# Designing a minibinder for an ArdC family protein

The target is an ArdC family protein from Enterobacteriaceae.

Target sequence: GSVEKYASSPFPVNAATGGHYNGVNIMLLWLAAEEKGYRSNRWLTYKQAQAVGGQVRKGESSSLGVIFKPFEKQAEDKSGSKLFDADGKPVMESRVMAKSLYLFNVEQCDSLPESVVGVTAVPLSQEDVDTVSTPVFN

Starting binder sequence: LEEEIREFLKLLKRILRRLVRYLKRREDGDEDEEKEDLREILKELKKAIRKAKRRLKENPDIPPDYREAYRFFIRQFQEFYSELEALLEMAED

Computed backbone of the complex, before any changes:
């Protein structure tokens, strides 16, 4: 798409799942790749690199992403007392937390399978919208 | 006009670097600086969103590709702004 021509690389993808990153993480990973000189658009967590049979090289530093996770917290009245509904159950309200995501470009890893490293990044943006991660053809 | 998109992306990169600093400080548990960083990020995000919206309004003949790029970035940062605003409100409790 037209947004991609203003980036230094194709849209970032998770090399283990094939899914693409969303939201501000697209821009965070573009920034990291530009600053560090990575050419690949494929990224992994430390554990994902290990799970596919590789490893992050000693001394390599992660690039930072963010996950905004919804969570529920019991509502409180103005005095700080916890609220309960008519049935005596806690009244819950949805809140959001920011959680750090530590990502490594495949160029920082050794012993990755060729399928994980990839030669040409092909966005999996045809993902089933929000979820992606299902690599099966059935 | 393409140069304007690149300048906008430079502004966004600056804001993103502040986000990275905020995330690192959050890991260190520095609560007072965490609040200050959130307020700065919110301020810069609001300015960036407003600037992008103004450029769309002032340039009705903007090519569709550039218009799409502005709309994409505006949408991403509006959502981000809302999430950060919720975090700041929680920290004030």
């Amino acid at each position: 798409g037209s947004v991609e021509k203003y980036a230094s690389s194709p849209f970032p993808v998770n090399a283990a799942t094939g899914g693409h990153y969303n939201g501000v993480n697209i821009m965070l990973l573009w920034l990291a790749a530009e600053e560090k000189g990575y050419r690949s658009n494929r990224w992994l967590t430390y554990k994902q690199a290990q799970a596919v049979g590789g490893q992050v090289r000693k001394g390599e530093s992660s690039s930072l992403g963010v996950i905004f996770k919804p969570f529920e917290k019991q509502a409180e009245d103005k005095s700080g007392s916890k609220l309960f509904d008519a049935d005596g159950k806690p009244v819950m309200e949805s809140r959001v937390m920011a959680k750090s995501l530590y990502l490594f470009n495949v160029e920082q890893c050794d012993s990755l399978p060729e399928s994980v490293v990839g030669v040409t990044a092909v966005p999996l943006s045809q993902e089933d919208v929000d979820t992606v991660s299902t690599p099966v053809f059935n | 006009l393409e140069e304007e998109i690149r300048e906008f992306l430079k502004l966004l990169k600056r804001i993103l670097r502040r986000l990275v600093r905020y995330l690192k400080r959050r890991e260190d548990g520095d609560e007072d600086e965490e609040k200050e960083d959130l307020r700065e990020i919110l301020k810069e995000l609001k300015k960036a969103i407003r600037k992008a919206k103004r450029r769309l309004k002032e340039n009705p003949d903007i090519p569709p590709d550039y218009r799409e790029a502005y709309r994409f970035f505006i949408r991403q940062f509006q959502e981000f702004y809302s999430e950060l605003e919720a975090l700041l409100e929680m920290a004030e409790d």

All structures and outcomes here come from a computational model, so they are plausible predictions that no experiment has checked.

## Helix 1 and the end of helix 3

Problem: What does L12F, in the binder's helix 1, do to binding?

Solution: Predicted binding is much stronger, and this candidate becomes the incumbent, the best design so far and the base for further mutations. Leucine only grazes target M27, and phenylalanine has no consistent target contact, so the contacts do not explain the gain. The larger ring may improve packing within the binder.

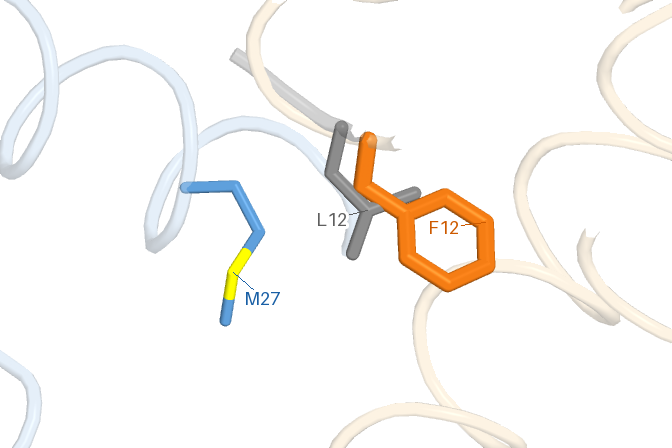
L12F near target M27, with the old side chain in gray, the new one in orange and the target in blue. Dashes in these pictures mark polar contacts in a single prediction; a bond that most other predictions lack is treated as absent in the text.

Problem: How does M90K, near the end of helix 3, compare with the incumbent?

Solution: Predicted binding is about the same, so M90 stays. Neither methionine nor lysine settles against the target in this comparison, which may be why the added charge matters little.

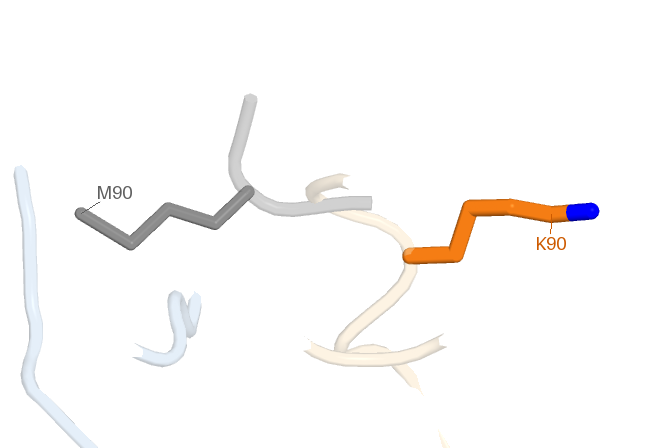
M90K, with the old binder overlaid on the new pose and no target residue near enough to draw.

## Along helix 1

Problem: What happens when helix 1 takes L9I and R26L together?

Solution: The pair makes predicted binding much weaker and is dropped. Binder L9 rests against target Y6, whereas isoleucine, which branches closer to the backbone, makes no lasting contact. Position 26 touches target A98 as either arginine or leucine.

The binder also shifts. Its R6, F73 and A86 come away from target Y6, V3 and V96, respectively, while its E27 and Q76 settle against target S100 and M27. Poorer packing around Y6 is a plausible cause, but the two mutations cannot be judged separately.

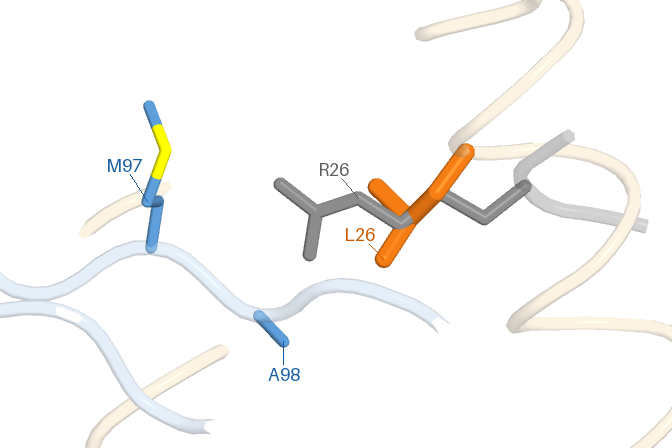
R26L beside target M97 and A98.

Problem: K13M replaces a lysine in helix 1 with an uncharged side chain of similar length. What is the result?

Solution: Binding is predicted to be much weaker, and K13 is retained. Both side chains lie against target L31, but only lysine forms a salt bridge with target E34. Since the packing survives, the lost charge pair is the likely cause.

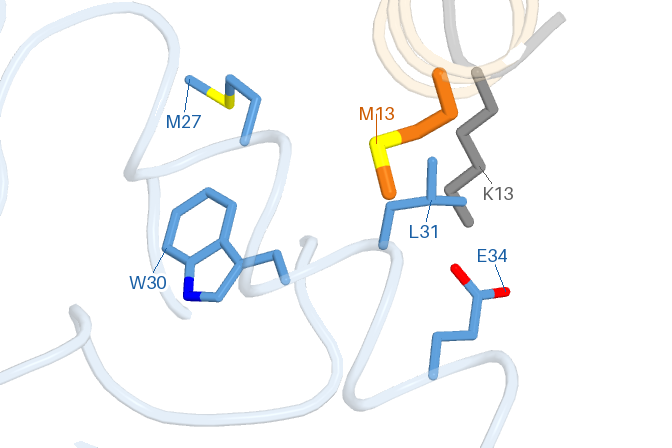
K13M among target M27, W30, L31 and E34.

Problem: How does E2D, which shortens an acidic side chain at the start of helix 1, fare?

Solution: This candidate has stronger predicted binding and takes over as the incumbent. Glutamate simply leans on target Y6. Aspartate keeps that contact, adds a hydrogen bond to Y6 and forms a salt bridge with target K5. The shorter chain seems to hold the same charge in a more useful place.

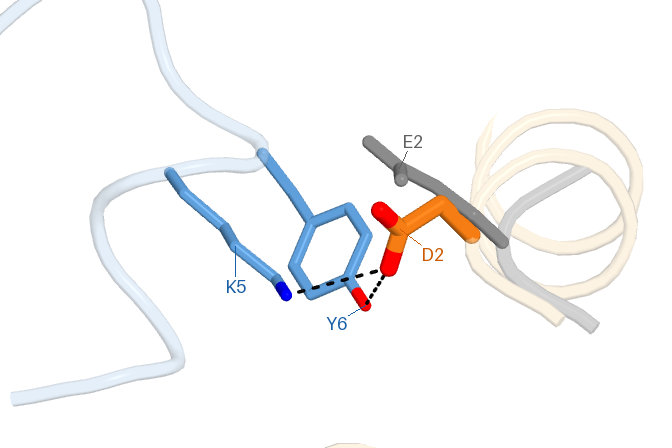
E2D with target K5 and Y6.

Problem: What follows from E27Y, at the other end of helix 1?

Solution: Predicted binding becomes much weaker, so E27 remains. Glutamate hydrogen-bonds to target Y102, while tyrosine finds no stable partner on the target. Elsewhere, binder A69 meets target Y6, and binder D93 no longer sits near the like charge of target E93. Neither change appears to make up for replacing a good hydrogen-bond acceptor with a bulky ring.

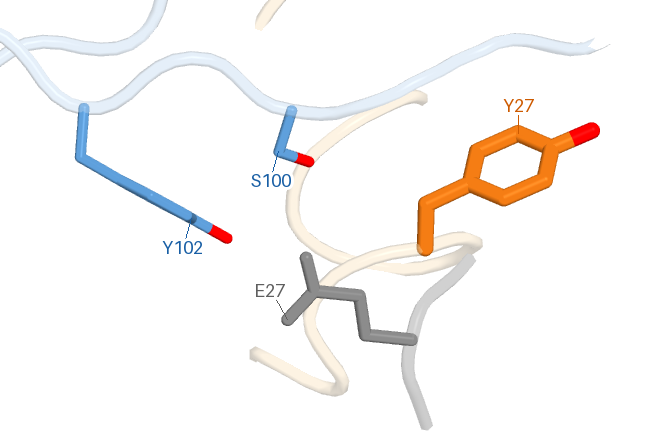
E27Y near target S100 and Y102.

Problem: V20Y puts an aromatic residue partway along helix 1. How does the candidate do?

Solution: Its predicted binding is much weaker, and it is set aside. Valine sits against target L64, but with tyrosine the model cannot place the binder reliably, so there are no new contacts to interpret. A large ring with a polar tip may not fit this nonpolar spot.

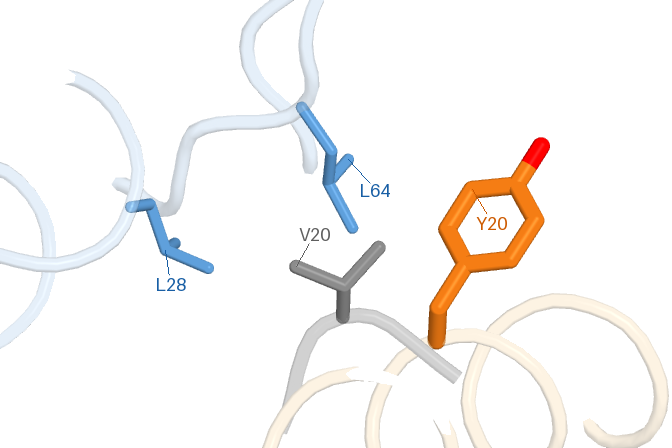
V20Y with target L28 and L64.

## Helix 3 and the ends of helix 1

Problem: What is the combined effect of Q76L and M90S, both in helix 3?

Solution: Together they give stronger predicted binding, and both enter the incumbent. Binder Q76 only brushes target G23, whereas leucine nestles against G23, I26 and M27, a patch suited to a nonpolar side chain.

By this stage binder M90 lies against target F71 and R95. Serine gives up F71, touches R95 and V96, and hydrogen-bonds to the V96 backbone. Binder D93 also gains packing against target R95. Either mutation, or both, could account for the improvement.

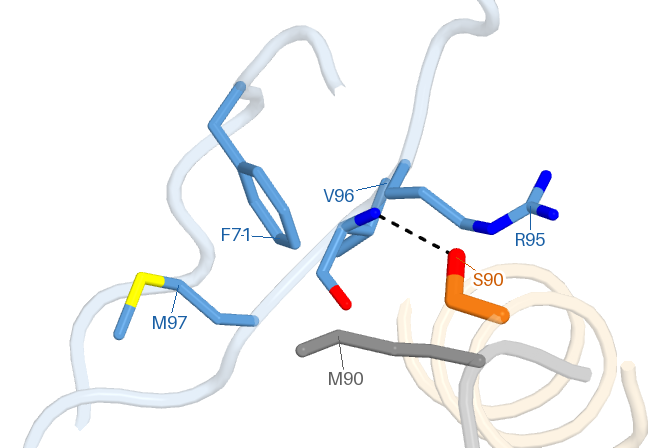
M90S among target F71, R95, V96 and M97.

Problem: Does I5L, early in helix 1, alter binding?

Solution: There is little change in predicted binding, and the incumbent keeps I5. Both isomers press against target Y6, suggesting that either nonpolar shape serves here. Binder A69 gains contact with that tyrosine, while binder D2 loses its salt bridge to target K5 and binder R6 its hydrogen bond to the K5 backbone. These changes may offset one another.

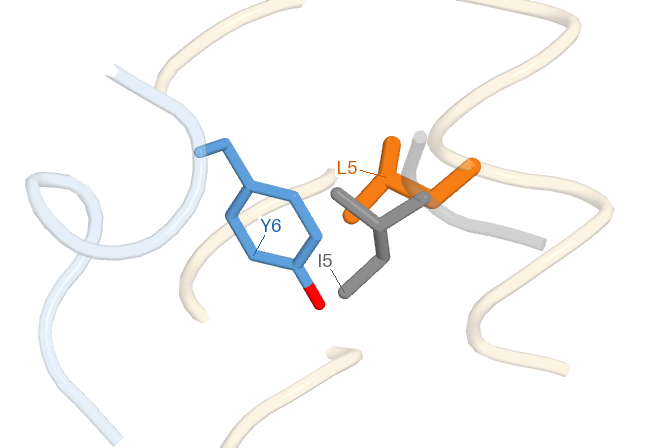
I5L next to target Y6.

Problem: What does R26Y do, late in helix 1?

Solution: Predicted binding stays roughly level, so the mutation is not carried forward. Arginine touches target A98 and hydrogen-bonds to its backbone, and tyrosine keeps only the packing. In possible compensation, binder E27 gains a hydrogen bond to target S100, and binder D93 is no longer close to the negative charge of target E93. This tolerance hints that L9I was the costly half of the earlier pair, although R26L alone is untested.

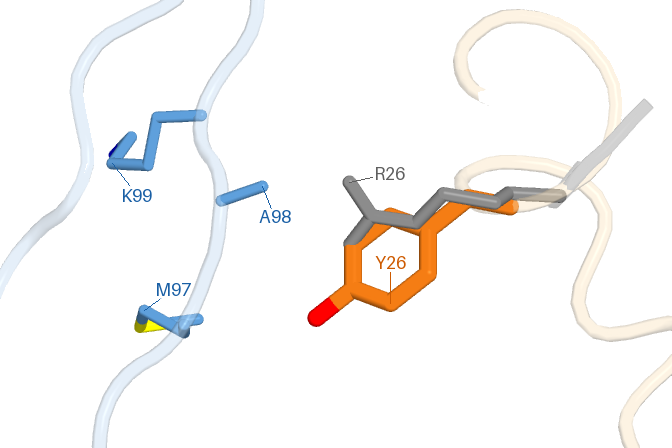
R26Y beside target M97, A98 and K99.

## The face of helix 3

Problem: F72L trades a ring in helix 3 for a smaller nonpolar side chain. What comes of it?

Solution: The result is much weaker predicted binding, and F72 stays. Phenylalanine reaches target V3 and F11, whereas leucine only skims V3. The neighboring binder F73 also loses its hold on target V3 and M27, and binder R6 loses its hydrogen bond to the backbone of target K5. The ring therefore seems to help seat the surrounding interface.

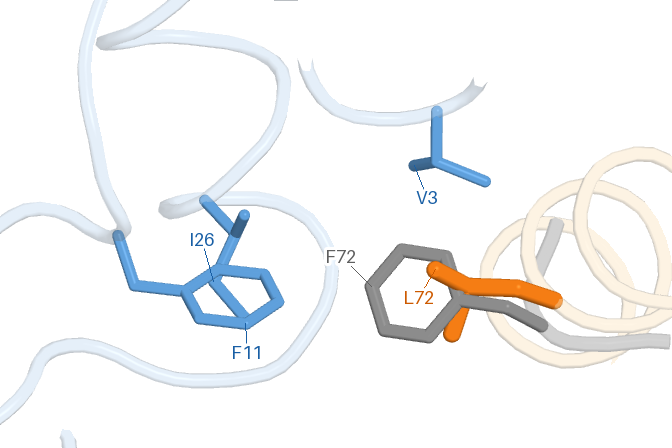
F72L with target V3, F11 and I26.

Problem: How does the incumbent respond to S90W, near the end of helix 3?

Solution: Predicted binding is weaker with tryptophan, so serine is kept. Like the earlier methionine, tryptophan lies against target F71 and R95, and it lacks serine's packing and backbone hydrogen bond at target V96. A small hydroxyl-bearing residue apparently suits this strand better than a large ring.

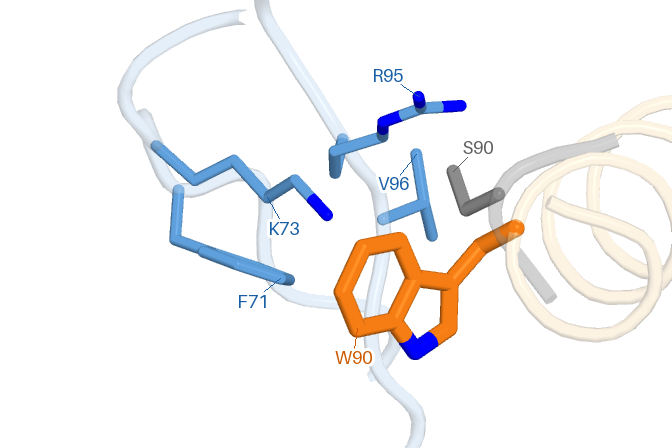
S90W among target F71, K73, R95 and V96.

Problem: What about F77L, in the middle of helix 3?

Solution: Binding is predicted to be much as before, and the incumbent stands. Binder F77 touches target M27, while leucine has no persistent target contact. Binder L76 and F80 also lose contact with target I26 and F68, respectively. However, binder F12 now reaches M27 and may stand in for the missing ring.

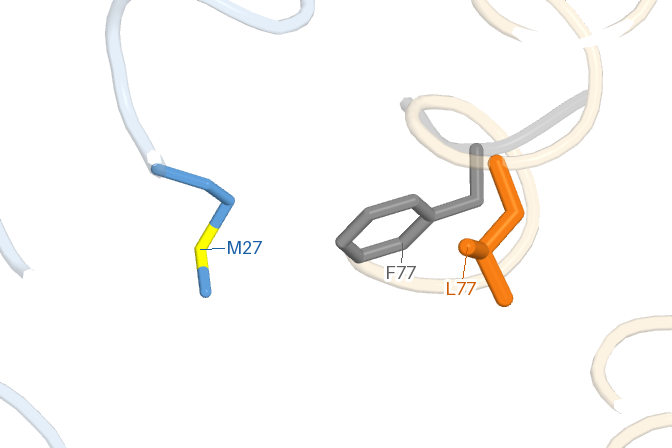
F77L near target M27.

Problem: A candidate combines A48V in helix 2 with L87V in helix 3. How does it compare?

Solution: It shows stronger predicted binding and becomes the incumbent. Position 48 has no regular contact with the target before or after. Binder L87 touches target M97 and A98, and valine keeps these while adding target F68 and V96. The shorter side chain may let the helix sit more snugly on the target's strands, but an effect of A48V within the binder cannot be excluded.

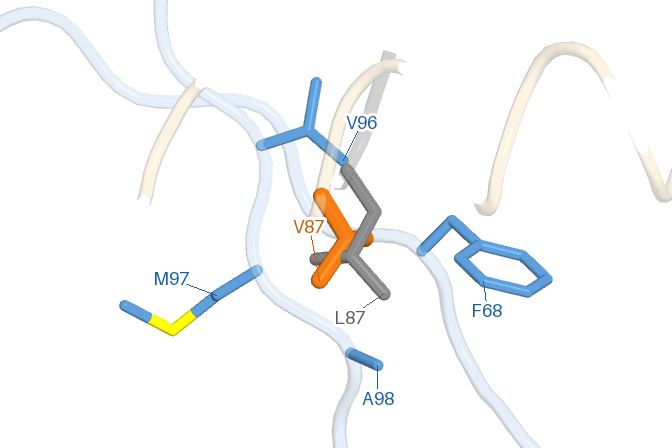
L87V among target F68, V96, M97 and A98.

## The edges of the interface

Problem: What do A69Y, early in helix 3, and D93S, in the binder's terminal loop, do together?

Solution: Predicted binding turns out much weaker, and neither is adopted. Binder A69 makes only glancing contact with target V3 and Y6, while tyrosine presses on target Y6 and V136. At position 93, a salt bridge with target R95 gives way to a hydrogen bond. Binder R6 also loses its hydrogen bond to the backbone of target K5. Crowding by the ring, loss of the charge or both could be responsible.

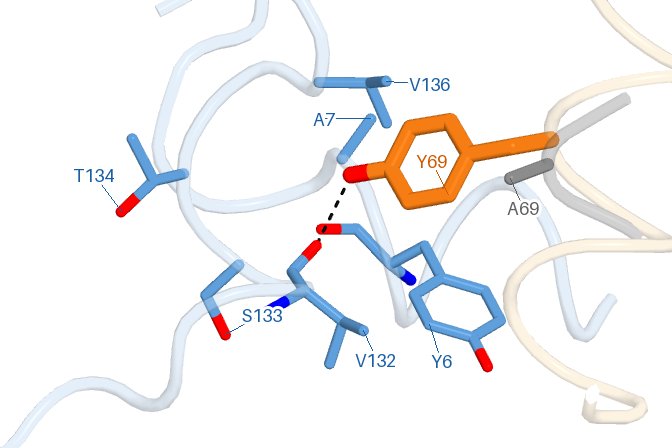
A69Y with target Y6, A7, V132, S133, T134 and V136, the old binder overlaid on the new pose.

Problem: E27D shortens the acid at the end of helix 1. What is the outcome?

Solution: Predicted binding is essentially unchanged, so E27 stays. Aspartate keeps the hydrogen bond to target Y102 and adds one to target S100. Meanwhile, binder R26 loses its packing against target A98, and the backbone of binder S90 loses a hydrogen bond to target R95. Taken with E27Y, this suggests that the acidic group matters more than its exact reach.

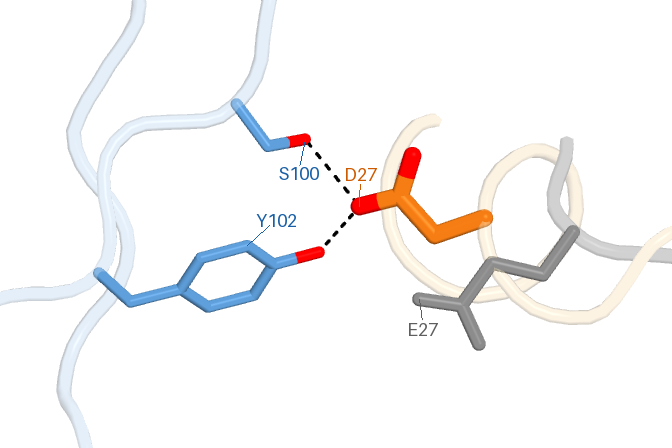
E27D with target S100 and Y102.

## The whole interface

The best design carries E2D, L12F, A48V, Q76L, L87V and M90S. Its predicted binding is much stronger than that of the starting binder, and its interface is modelled with confidence.

Final binder sequence: LDEEIREFLKLFKRILRRLVRYLKRREDGDEDEEKEDLREILKELKKVIRKAKRRLKENPDIPPDYREAYRFFIRLFQEFYSELEAVLESAED

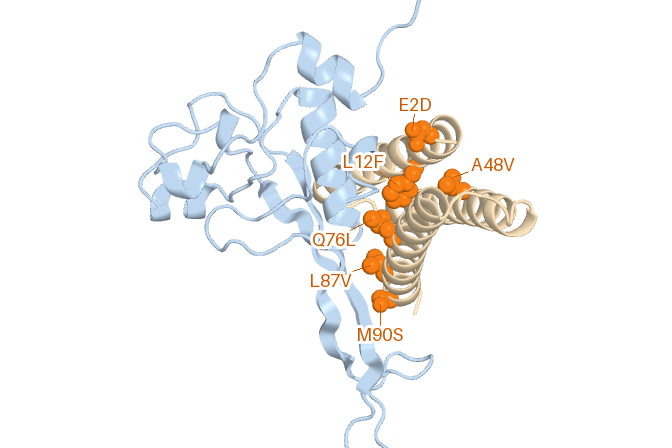
The final complex, with the target in pale blue, the binder in pale orange and side chains that differ from the start as orange spheres.

## What this target wants from a binder

The predictions favor a nonpolar face spread over helices 1 and 3. On helix 1, binder I5 and L9 meet target Y6, L16 and L19 cover target L28, and L23 reaches target L64 and V66. On helix 3, they favor an aromatic ring at 72 against target V3 and F11, with binder F73 and F80 extending the packing. Leucine at 76, valine at 87 and serine at 90 fit the model well, though each arrives with a second mutation. Phenylalanine at 12 is strongly favored, perhaps for its role within the binder.

Around this face, the model prefers matched polar partners: aspartate at 2 for target K5 and Y6, lysine at 13 for target E34, and either acid at 27 for target Y102. Binder R17 and D93 add salt bridges to target E35 and R95.

The predictions argue against removing the charge at 13, shrinking the ring at 72 to leucine, or placing bulky aromatics at 20, 27 or 90. They also disfavor L9I with R26L, and A69Y with D93S. Positions 5, 26 and 77 appear more forgiving, at least for the single mutations tried.